# Side-chain swaps in a nanobody designed against a DnaA C-terminal domain-containing protein

The target was a bacterial protein containing a C-terminal domain of the kind found in DnaA, the initiator of chromosomal replication. The site spanned several helical segments, a short loop and the tail after the last helix. All structures and binding effects described here were predicted by computer, and none was measured.

Target sequence: MPDIFHAVDSVFGNDPTLARVLKIYLCRQHTVEKLKVIGTNFGISASAVSHACKRVTDRIRINSKLRKKIEKINKKLNRSRSKT

Starting nanobody: QVQLQESGGGLVQAGGSLRLSCAGSGRTSDIVRTAWFRQAPGKEREFVSSINAGGSDTVYRDSVKGRFTIARDNAANAVYLQMNSLKPEDTAVYYCAAKGQFEPDWYWGQGTQVTVSS

Backbone model:
């Protein structure tokens, strides 16, 4: 999870409310952790994690700038180690 | 939308090997992580292994570490689970699952049966 937090802050560091909800969302997308475990990292319940992720999903559908920024973060997180 | 199709299951004796394949189709460029889960009769589905889209981050359930290897072939849109030193307790239906960039829920395959006889 630290890699995810750093990547989000590099793109959304000047919007801490949005950065927080995106950290929750990307933890769900990039890990196999249960929602309860993710919530523990943020001091919130599993249902609050689910609601936050739904809000991000809904915003992505109508906000192409947000989608492109998420794609940028995902490319950073998904880099292959074999690239030299 | 992503579709996943598992193959490679079957019957094998204890100590044997199987290689499971998970073929992806549809918007596979959206996948950020692919995982294998398994479910034995009367038990809950449990995590086995996962790999990120770039192949650089692999995770294993402790009980399969050193025996199972997850790998991906992005050109083939496929993820593999090489299962060595199989034990009867590895008997389960194995499911491929994937997470996309923009959907909160896993995409699931149909499952493939692995049976390890003693």
């Amino acid at each position: 999870m630290p890699d995810i937090f750093h990547a989000v802050d590099s793109v959304f560091g000047n919007d801490p409310t949005l950065a927080r909800v995106l950290k929750i969302y990307l933890c769900r997308q990039h890990t196999v952790e249960k929602l309860k475990v993710i919530g523990t990292n943020f001091g919130i319940s599993a249902s609050a994690v689910s609601h936050a992720c739904k809000r991000v999903t809904d915003r992505i559908r109508i906000n192409s700038k947000l989608r492109k920024k998420i794609e940028k973060i995902n490319k950073k997180l998904n880099r292959s180690r074999s690239k030299t | 939308q992503v579709q996943l199709q598992e193959s490679g299951g079957g019957l094998v004796q204890a100590g044997g090997s199987l290689r499971l394949s998970c073929a992806g189709s549809g918007r596979t460029s959206d996948i950020v992580r692919t995982a294998w889960f398994r479910q034995a009769p009367g038990k809950e589905r449990e995590f086995v292994s996962s790999i990120n889209a770039g192949g650089s981050d692999t995770v294993y359930r402790d009980s399969v570490k050193g025996r199972f290897t997850i790998a991906r072939d992005n050109a083939a849109n496929a993820v593999y689970l090489q299962m060595n030193s199989l034990k009867p307790e590895d008997t389960a239906v194995y499911y491929c699952a994937a997470k996309g960039q923009f959907e909160p829920d896993w995409y699931w395959g149909q499952g493939t049966q692995v049976t390890v006889s003693s």

Residues are numbered sequentially along each chain, not by an antibody scheme. Every swap was in the nanobody.

## Candidate 1

Ala35→Val (CDR1) and Ser50→Leu (CDR2) replaced residues that grazed target Val32, while Asp105→Asn (CDR3) replaced one salt-bridged to target Arg28. The predicted direction of binding was sharply downward. No reliable complex emerged. Added bulk or the missing charge could have been responsible.

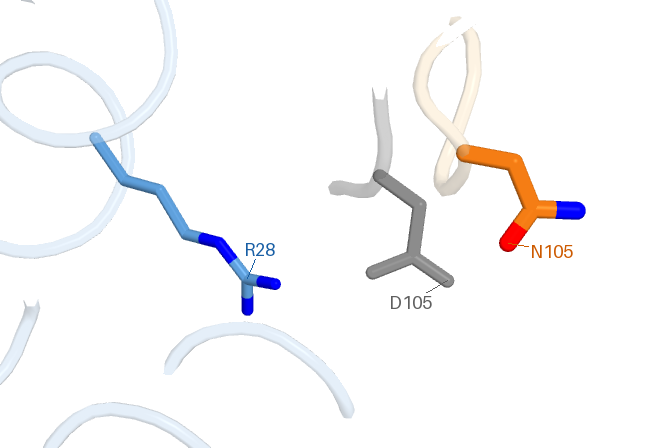
Asp105→Asn is laid onto the earlier pose beside target Arg28, with the old side chain gray, the new one orange and the target blue. Here and below, any dashes link polar atoms that lie close in one sampled model; only those that persist from model to model count as bonds in the text.

## Candidate 2

Ser50→Val and Asp105→Asn came with Gly100→Asn in CDR3, where the glycine backbone hydrogen-bonded to target Gln29. The swaps likely disfavored complex formation, and heavily. The binding mode became uncertain. Both candidates so far had enlarged residue 50 and neutralized residue 105, without separating the two effects.

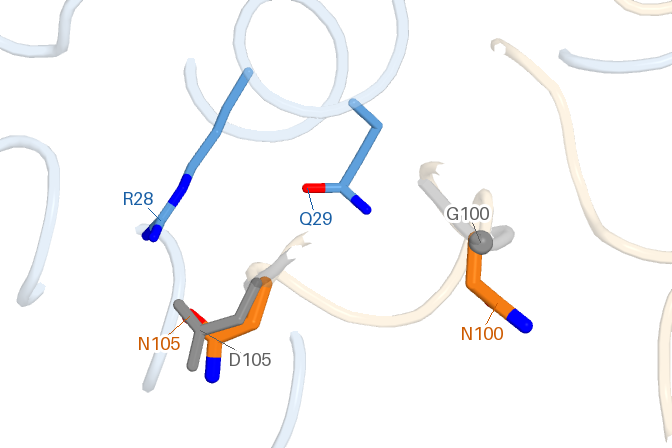
Asp105→Asn and Gly100→Asn are laid onto the earlier pose near target Arg28 and Gln29.

## Candidate 3

Asp57→Asn (CDR2) was combined with Lys99→Arg and Glu103→Pro (CDR3). Asp57 had no lasting contact, Lys99 hydrogen-bonded to the backbone of target Arg28 and lay against Gln29, and the Glu103 backbone bonded to target Gln29. The predicted interaction benefited, and this became the best design so far.

Arg99 kept the backbone bond and also leaned on Arg28 despite their like charges. Pro103 brushed target Tyr25 and Thr57, while Asn57 stayed clear. Nanobody Phe102 and Pro104 gained packing against Tyr25, and the backbone bonding to Gln29 passed from residues 100 and 103 to Gln101. Asp105 lost its salt bridge, which was therefore dispensable here. Proline may have stiffened the loop usefully, but no swap could be credited individually.

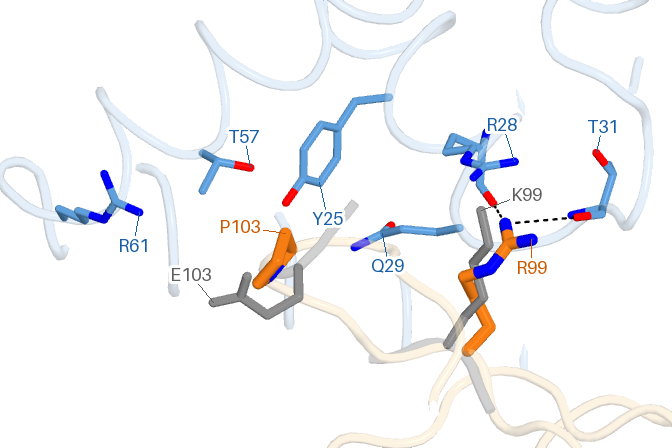
Lys99→Arg and Glu103→Pro are shown with target Tyr25, Arg28, Gln29 and Thr57.

## Candidate 4

The swaps were Ser56→Glu (CDR2), Gln101→Asn and Pro104→Glu. Ser56 skimmed target Leu77 and Arg79, Gln101 hydrogen-bonded to target Tyr25, Gln29 and Asn74, and Pro104 rested on target Tyr25, Arg28 and Gln29. Predicted binding was judged far worse than that of the best design so far. The model found no dependable placement. Any attraction between the glutamates and this basic target apparently failed to offset a shorter residue 101 or the lost proline.

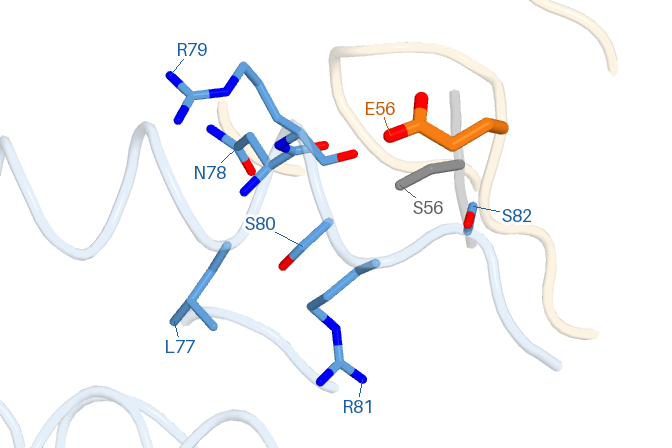
Ser56→Glu is shown with target residues Leu77 through Ser82.

## Candidate 5

Pro104→Leu alone replaced the ring lying against target Tyr25, Arg28 and Gln29. Binding was expected to be much weaker than in the best design so far. No convincing pose remained. Since leucine is also nonpolar, proline's compact shape or backbone restraint probably mattered.

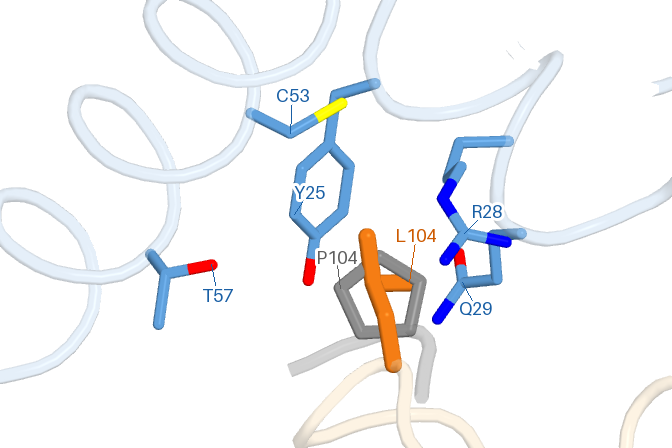
Pro104→Leu is shown with target Tyr25, Arg28, Gln29 and Thr57.

## Candidate 6

Ser56→Asp, Arg99→Gly and Gly100→Ser altered light contacts with target Leu77 and Arg79, the hold on Arg28 and Gln29, and a glancing contact with Gln29, respectively. The computed outcome was a large loss. The complex was poorly defined, plausibly because residue 99 had no side chain, although that change was not isolated.

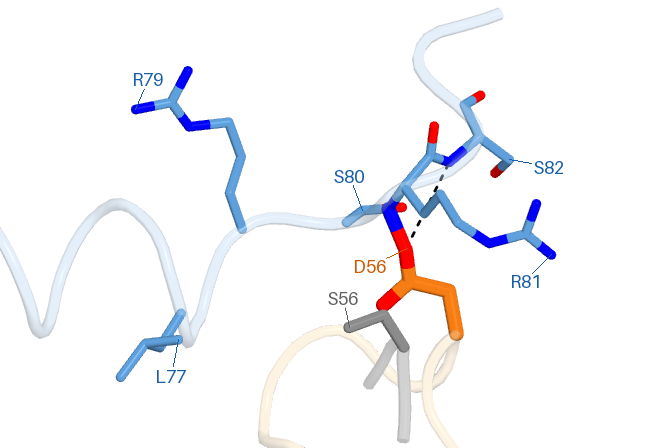
Ser56→Asp is shown near target Leu77, Arg79, Ser80 and Arg81.

## Candidate 7

Arg99→Gln alone replaced the residue bonded to the backbone of target Arg28. Predicted binding moved steeply downward, and the nanobody could not be placed reliably. Relieving the like-charge pairing thus brought no net benefit. Glutamine may have lacked the reach and charge with which lysine and arginine engaged the target backbone.

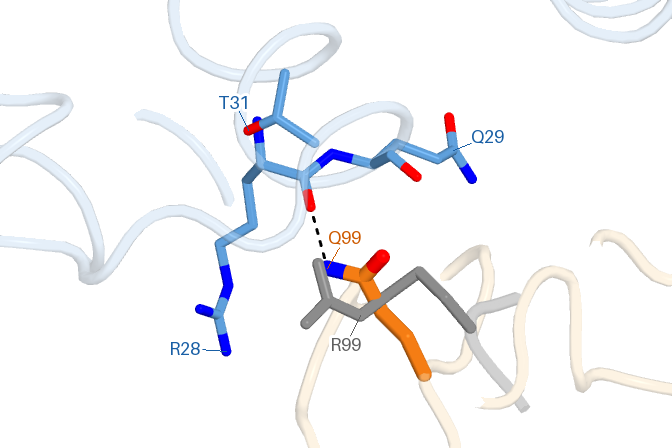
Arg99→Gln is shown with target Arg28, Gln29 and Thr31.

## Candidate 8

Gly54→Tyr (CDR2) accompanied Arg99→Asp and Phe102→Trp. Gly54 shared a backbone hydrogen bond with target Asn78, Arg99 held target Arg28, and Phe102 nestled among target Tyr25, Ile60, Arg67, Ile70 and Glu71. Complex formation was likely much disfavored. No trustworthy arrangement was found. Aspartate could not donate arginine's hydrogen bond, and either larger aromatic residue may have caused crowding.

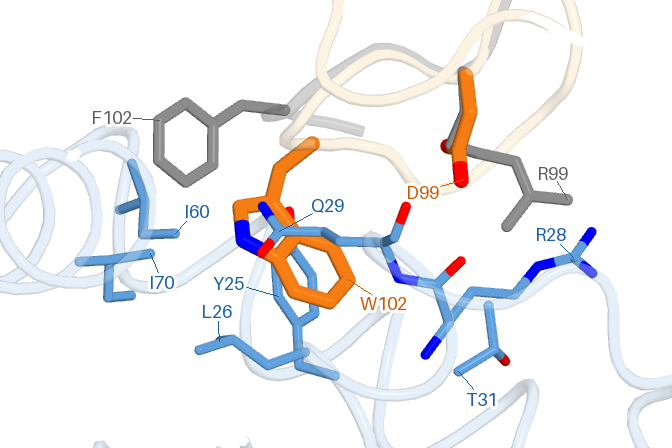
Phe102→Trp and Arg99→Asp are laid onto the earlier pose near target Tyr25, Arg28, Ile60 and Ile70.

## Candidate 9

Arg33→Ile (CDR1), Asn52→Tyr (CDR2) and Arg99→Gln were made together. The arginines bonded to the backbone of target His30 and Arg28, respectively, and Asn52 grazed target Leu77 and Asn78. The modelled interaction suffered severely, leaving no settled pose. Arg99→Gln had done as much alone, so little could be inferred about the other two.

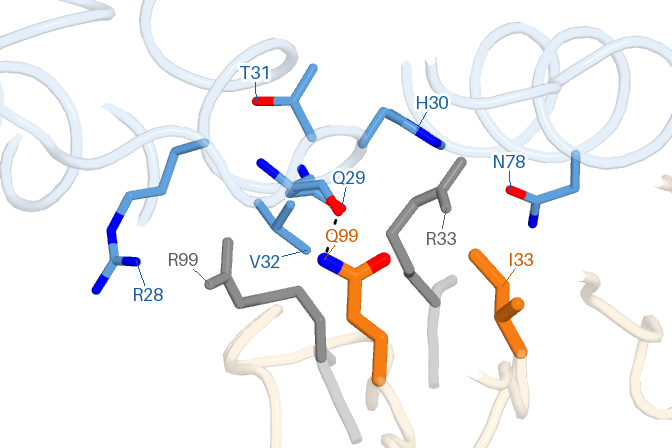
Arg99→Gln and Arg33→Ile are shown with target Arg28 through Val32.

## Candidate 10

Gly54→Ser added a small side chain at the backbone bond to target Asn78. The prediction was judged far worse than for the best design so far. The docking was uncertain. This CDR2 turn may have needed glycine's backbone freedom or the close approach it allows.

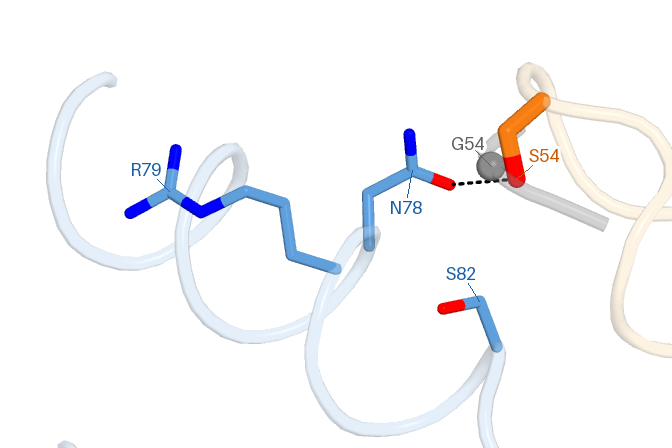
Gly54→Ser is shown with target Asn78, Arg79 and Ser82.

## Candidate 11

Gln101→Leu changed a residue bonded to target Asn74 through its side chain, and to Tyr25 and Gln29 through its backbone. Expected binding was much weaker than that of the best design so far.

Leu101 kept the Tyr25 bond and lay against target Ile70, Glu71 and Asn74, but lost the other two bonds. Nanobody Phe102 and Pro104 drew away from Tyr25, and Pro104 from Gln29. The Gly100 bond and Asp105 salt bridge returned. Neither these nor the new packing seemed to replace the amide's pairing with Asn74.

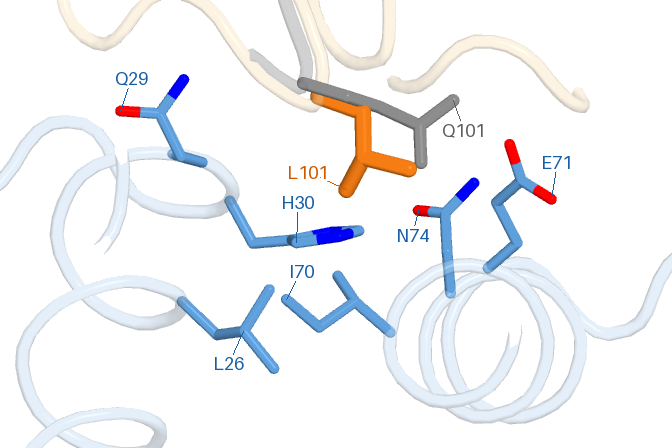
Gln101→Leu is shown with target Gln29, Ile70, Glu71 and Asn74.

## Candidate 12

Ser56→Gln, Arg99→Tyr and Gln101→Ile replaced residues that skimmed target Leu77 and Arg79, held Arg28, and bonded to Asn74, respectively. The predicted result was a heavy loss, with no credible complex. Two positions already found sensitive had changed, obscuring any effect of Gln56.

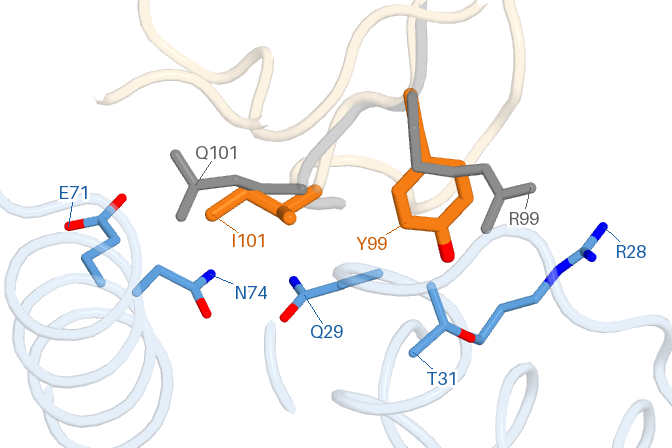
Arg99→Tyr and Gln101→Ile are laid onto the earlier pose near target Arg28, Gln29 and Asn74.

## Candidate 13

Gly100→Asn was made alone, at a residue now in only marginal contact with target Gln29. The predicted direction of binding was upward, and the candidate became the best design so far.

Asn100 made no persistent contact. Nanobody Val32 lost touch with target His30, and Gln101 lost its bond to target Tyr25. The contacts did not explain the gain, though a less flexible CDR3 might. The same swap had appeared in candidate 2, with other partners and in a different background.

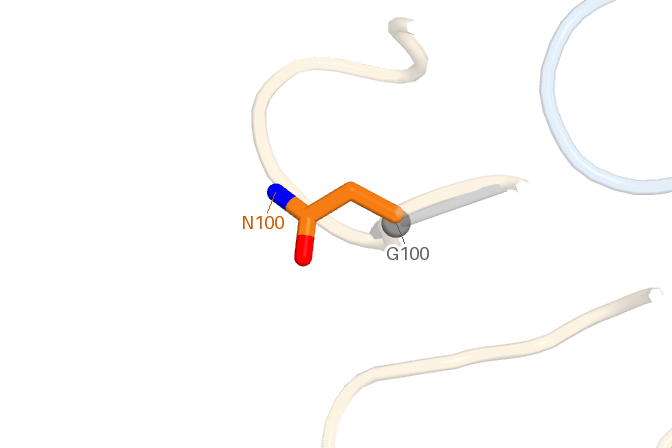
Gly100→Asn is shown, with no target residue close enough to be drawn.

## Candidate 14

Phe102→Gln replaced the ring seated among target Tyr25, Ile60, Arg67, Ile70 and Glu71. The swap likely disfavored complex formation strongly. No well-defined pose survived, probably because a flexible polar side chain could not fill this largely nonpolar pocket.

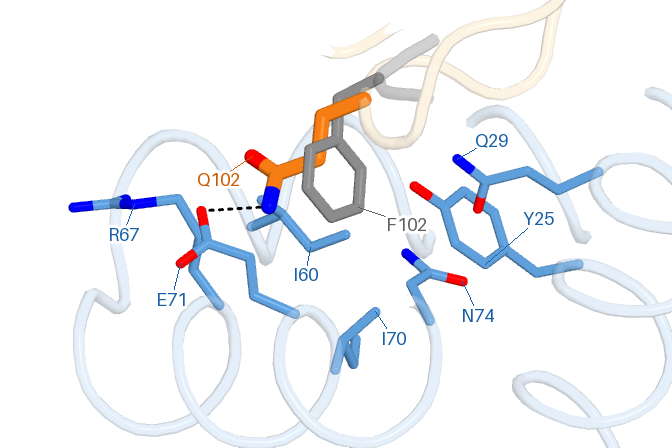
Phe102→Gln is shown with target Tyr25, Ile60, Arg67, Ile70 and Glu71.

## Candidate 15

Asn52→Lys changed a residue in light contact with target Leu77 and Asn78. The predicted interaction suffered greatly, and the nanobody's position became unreliable. A long, charged side chain may have disturbed the approach of CDR2 to this lysine- and arginine-rich stretch.

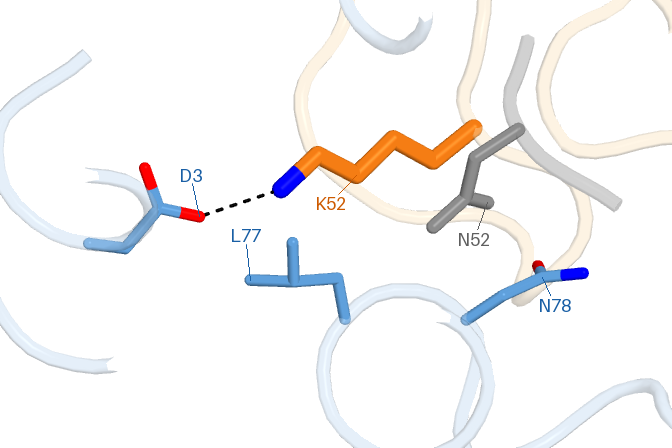
Asn52→Lys is shown with target Asp3, Leu77 and Asn78.

## Candidate 16

Asn52→Gly removed the same side chain from beside target Leu77 and Asn78. Computed binding was judged worse than that of the best design so far.

Gly52 made no steady contact. Nanobody Ala53 and Gly54 also lost their hold on target Asn78, and Ser56 its bond to the Arg79 backbone. Asn52 therefore seemed to organize CDR2 for its neighbors.

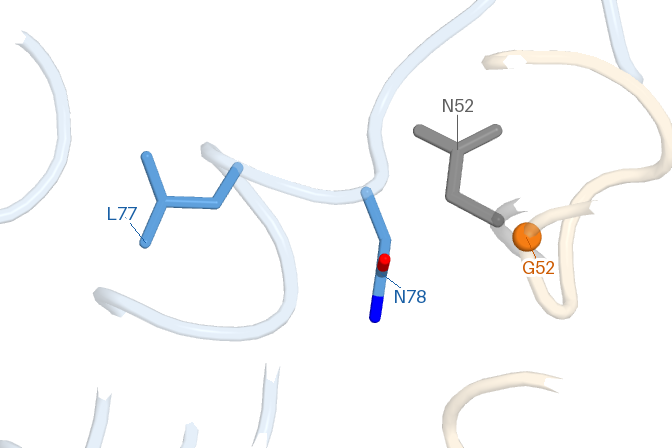
Asn52→Gly is shown with target Leu77 and Asn78.

## Candidate 17

Gln101→Leu was repeated in the Asn100 background, where the glutamine bonded to target Gln29 and Asn74. Binding was expected to be far weaker than in the best design so far.

Leu101 made backbone bonds to target Tyr25 and Gln29 and rested against Ile70, Glu71 and Asn74. In CDR2, Gly54 released target Asn78 and Ser56 shifted from Arg79 to Arg81, which also came near nanobody Arg33, a like charge. Both leucine variants lacked the side-chain bond to Asn74, making its loss a likely cause.

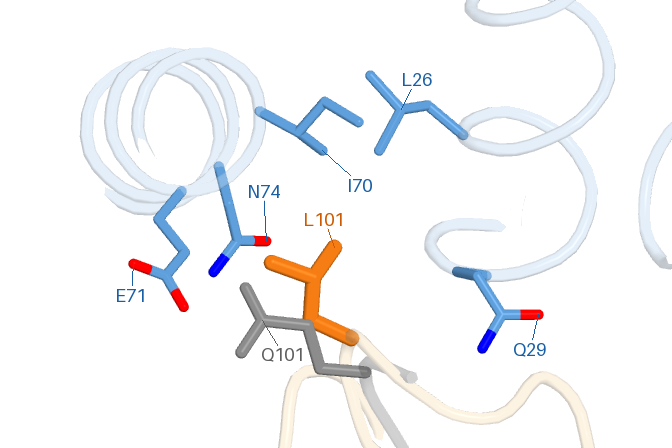
Gln101→Leu is shown with target Leu26, Gln29, Ile70, Glu71 and Asn74.

## Candidate 18

Arg99→Thr replaced a side chain that now bonded to the backbone of both target Arg28 and Thr31, while lying along Arg28 and Gln29. The predicted outcome was a large loss, without a dependable pose. Threonine was probably too short to reach those backbone groups.

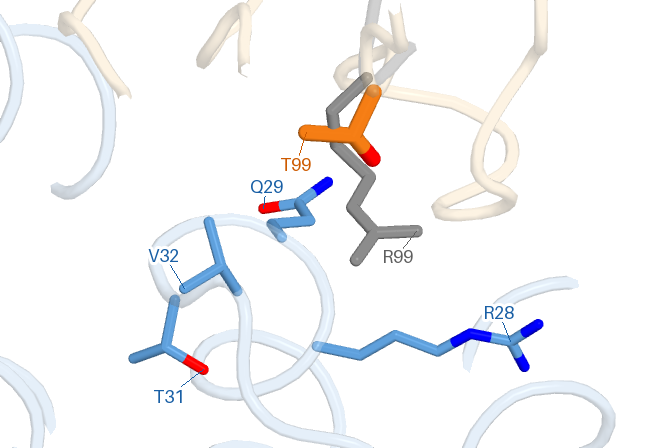
Arg99→Thr is shown with target Arg28, Gln29, Thr31 and Val32.

## The final design and the target's preferences

Candidate 13 was the best overall, carrying Asp57→Asn, Lys99→Arg, Gly100→Asn and Glu103→Pro. Its interface was modelled with confidence, and it was predicted to bind far better than the starting nanobody.

Final sequence: QVQLQESGGGLVQAGGSLRLSCAGSGRTSDIVRTAWFRQAPGKEREFVSSINAGGSNTVYRDSVKGRFTIARDNAANAVYLQMNSLKPEDTAVYYCAARNQFPPDWYWGQGTQVTVSS

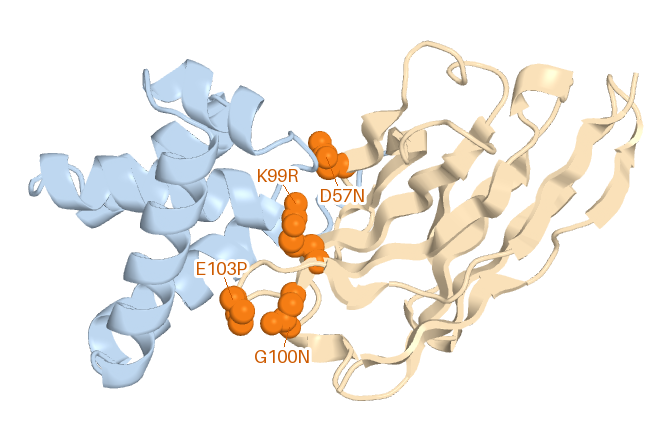
The final complex is shown with the target pale blue, the nanobody pale orange and side chains differing from the start as orange spheres.

The predictions favored an interface centered on CDR3. Position 99 needed a long, basic hydrogen-bond donor for the target backbone around Arg28, and position 101 a glutamine to pair with target Asn74. Phenylalanine at 102 suited the pocket lined by target Tyr25, Ile60 and Ile70, as proline at 104 suited the surface of Tyr25, Arg28 and Gln29. Asn100 helped without a steady contact, whereas Asn57, Pro103 and the choice of arginine over lysine were supported only as a group.

In CDR2, the predictions favored Asn52 and Gly54, which appeared to hold the loop against target Asn78 and Arg79. Nanobody Arg33 bonded to the His30 backbone, and Phe47 and Trp106 covered target Val32, but none was tested alone. They argued against shortening or neutralizing residue 99, trading the amide at 101 for hydrophobic bulk, making 102 polar, replacing Pro104 or enlarging Gly54. Although the target was basic, no candidate with a new acidic residue improved, and backbone hydrogen bonds and fit seemed to matter more than opposite charge.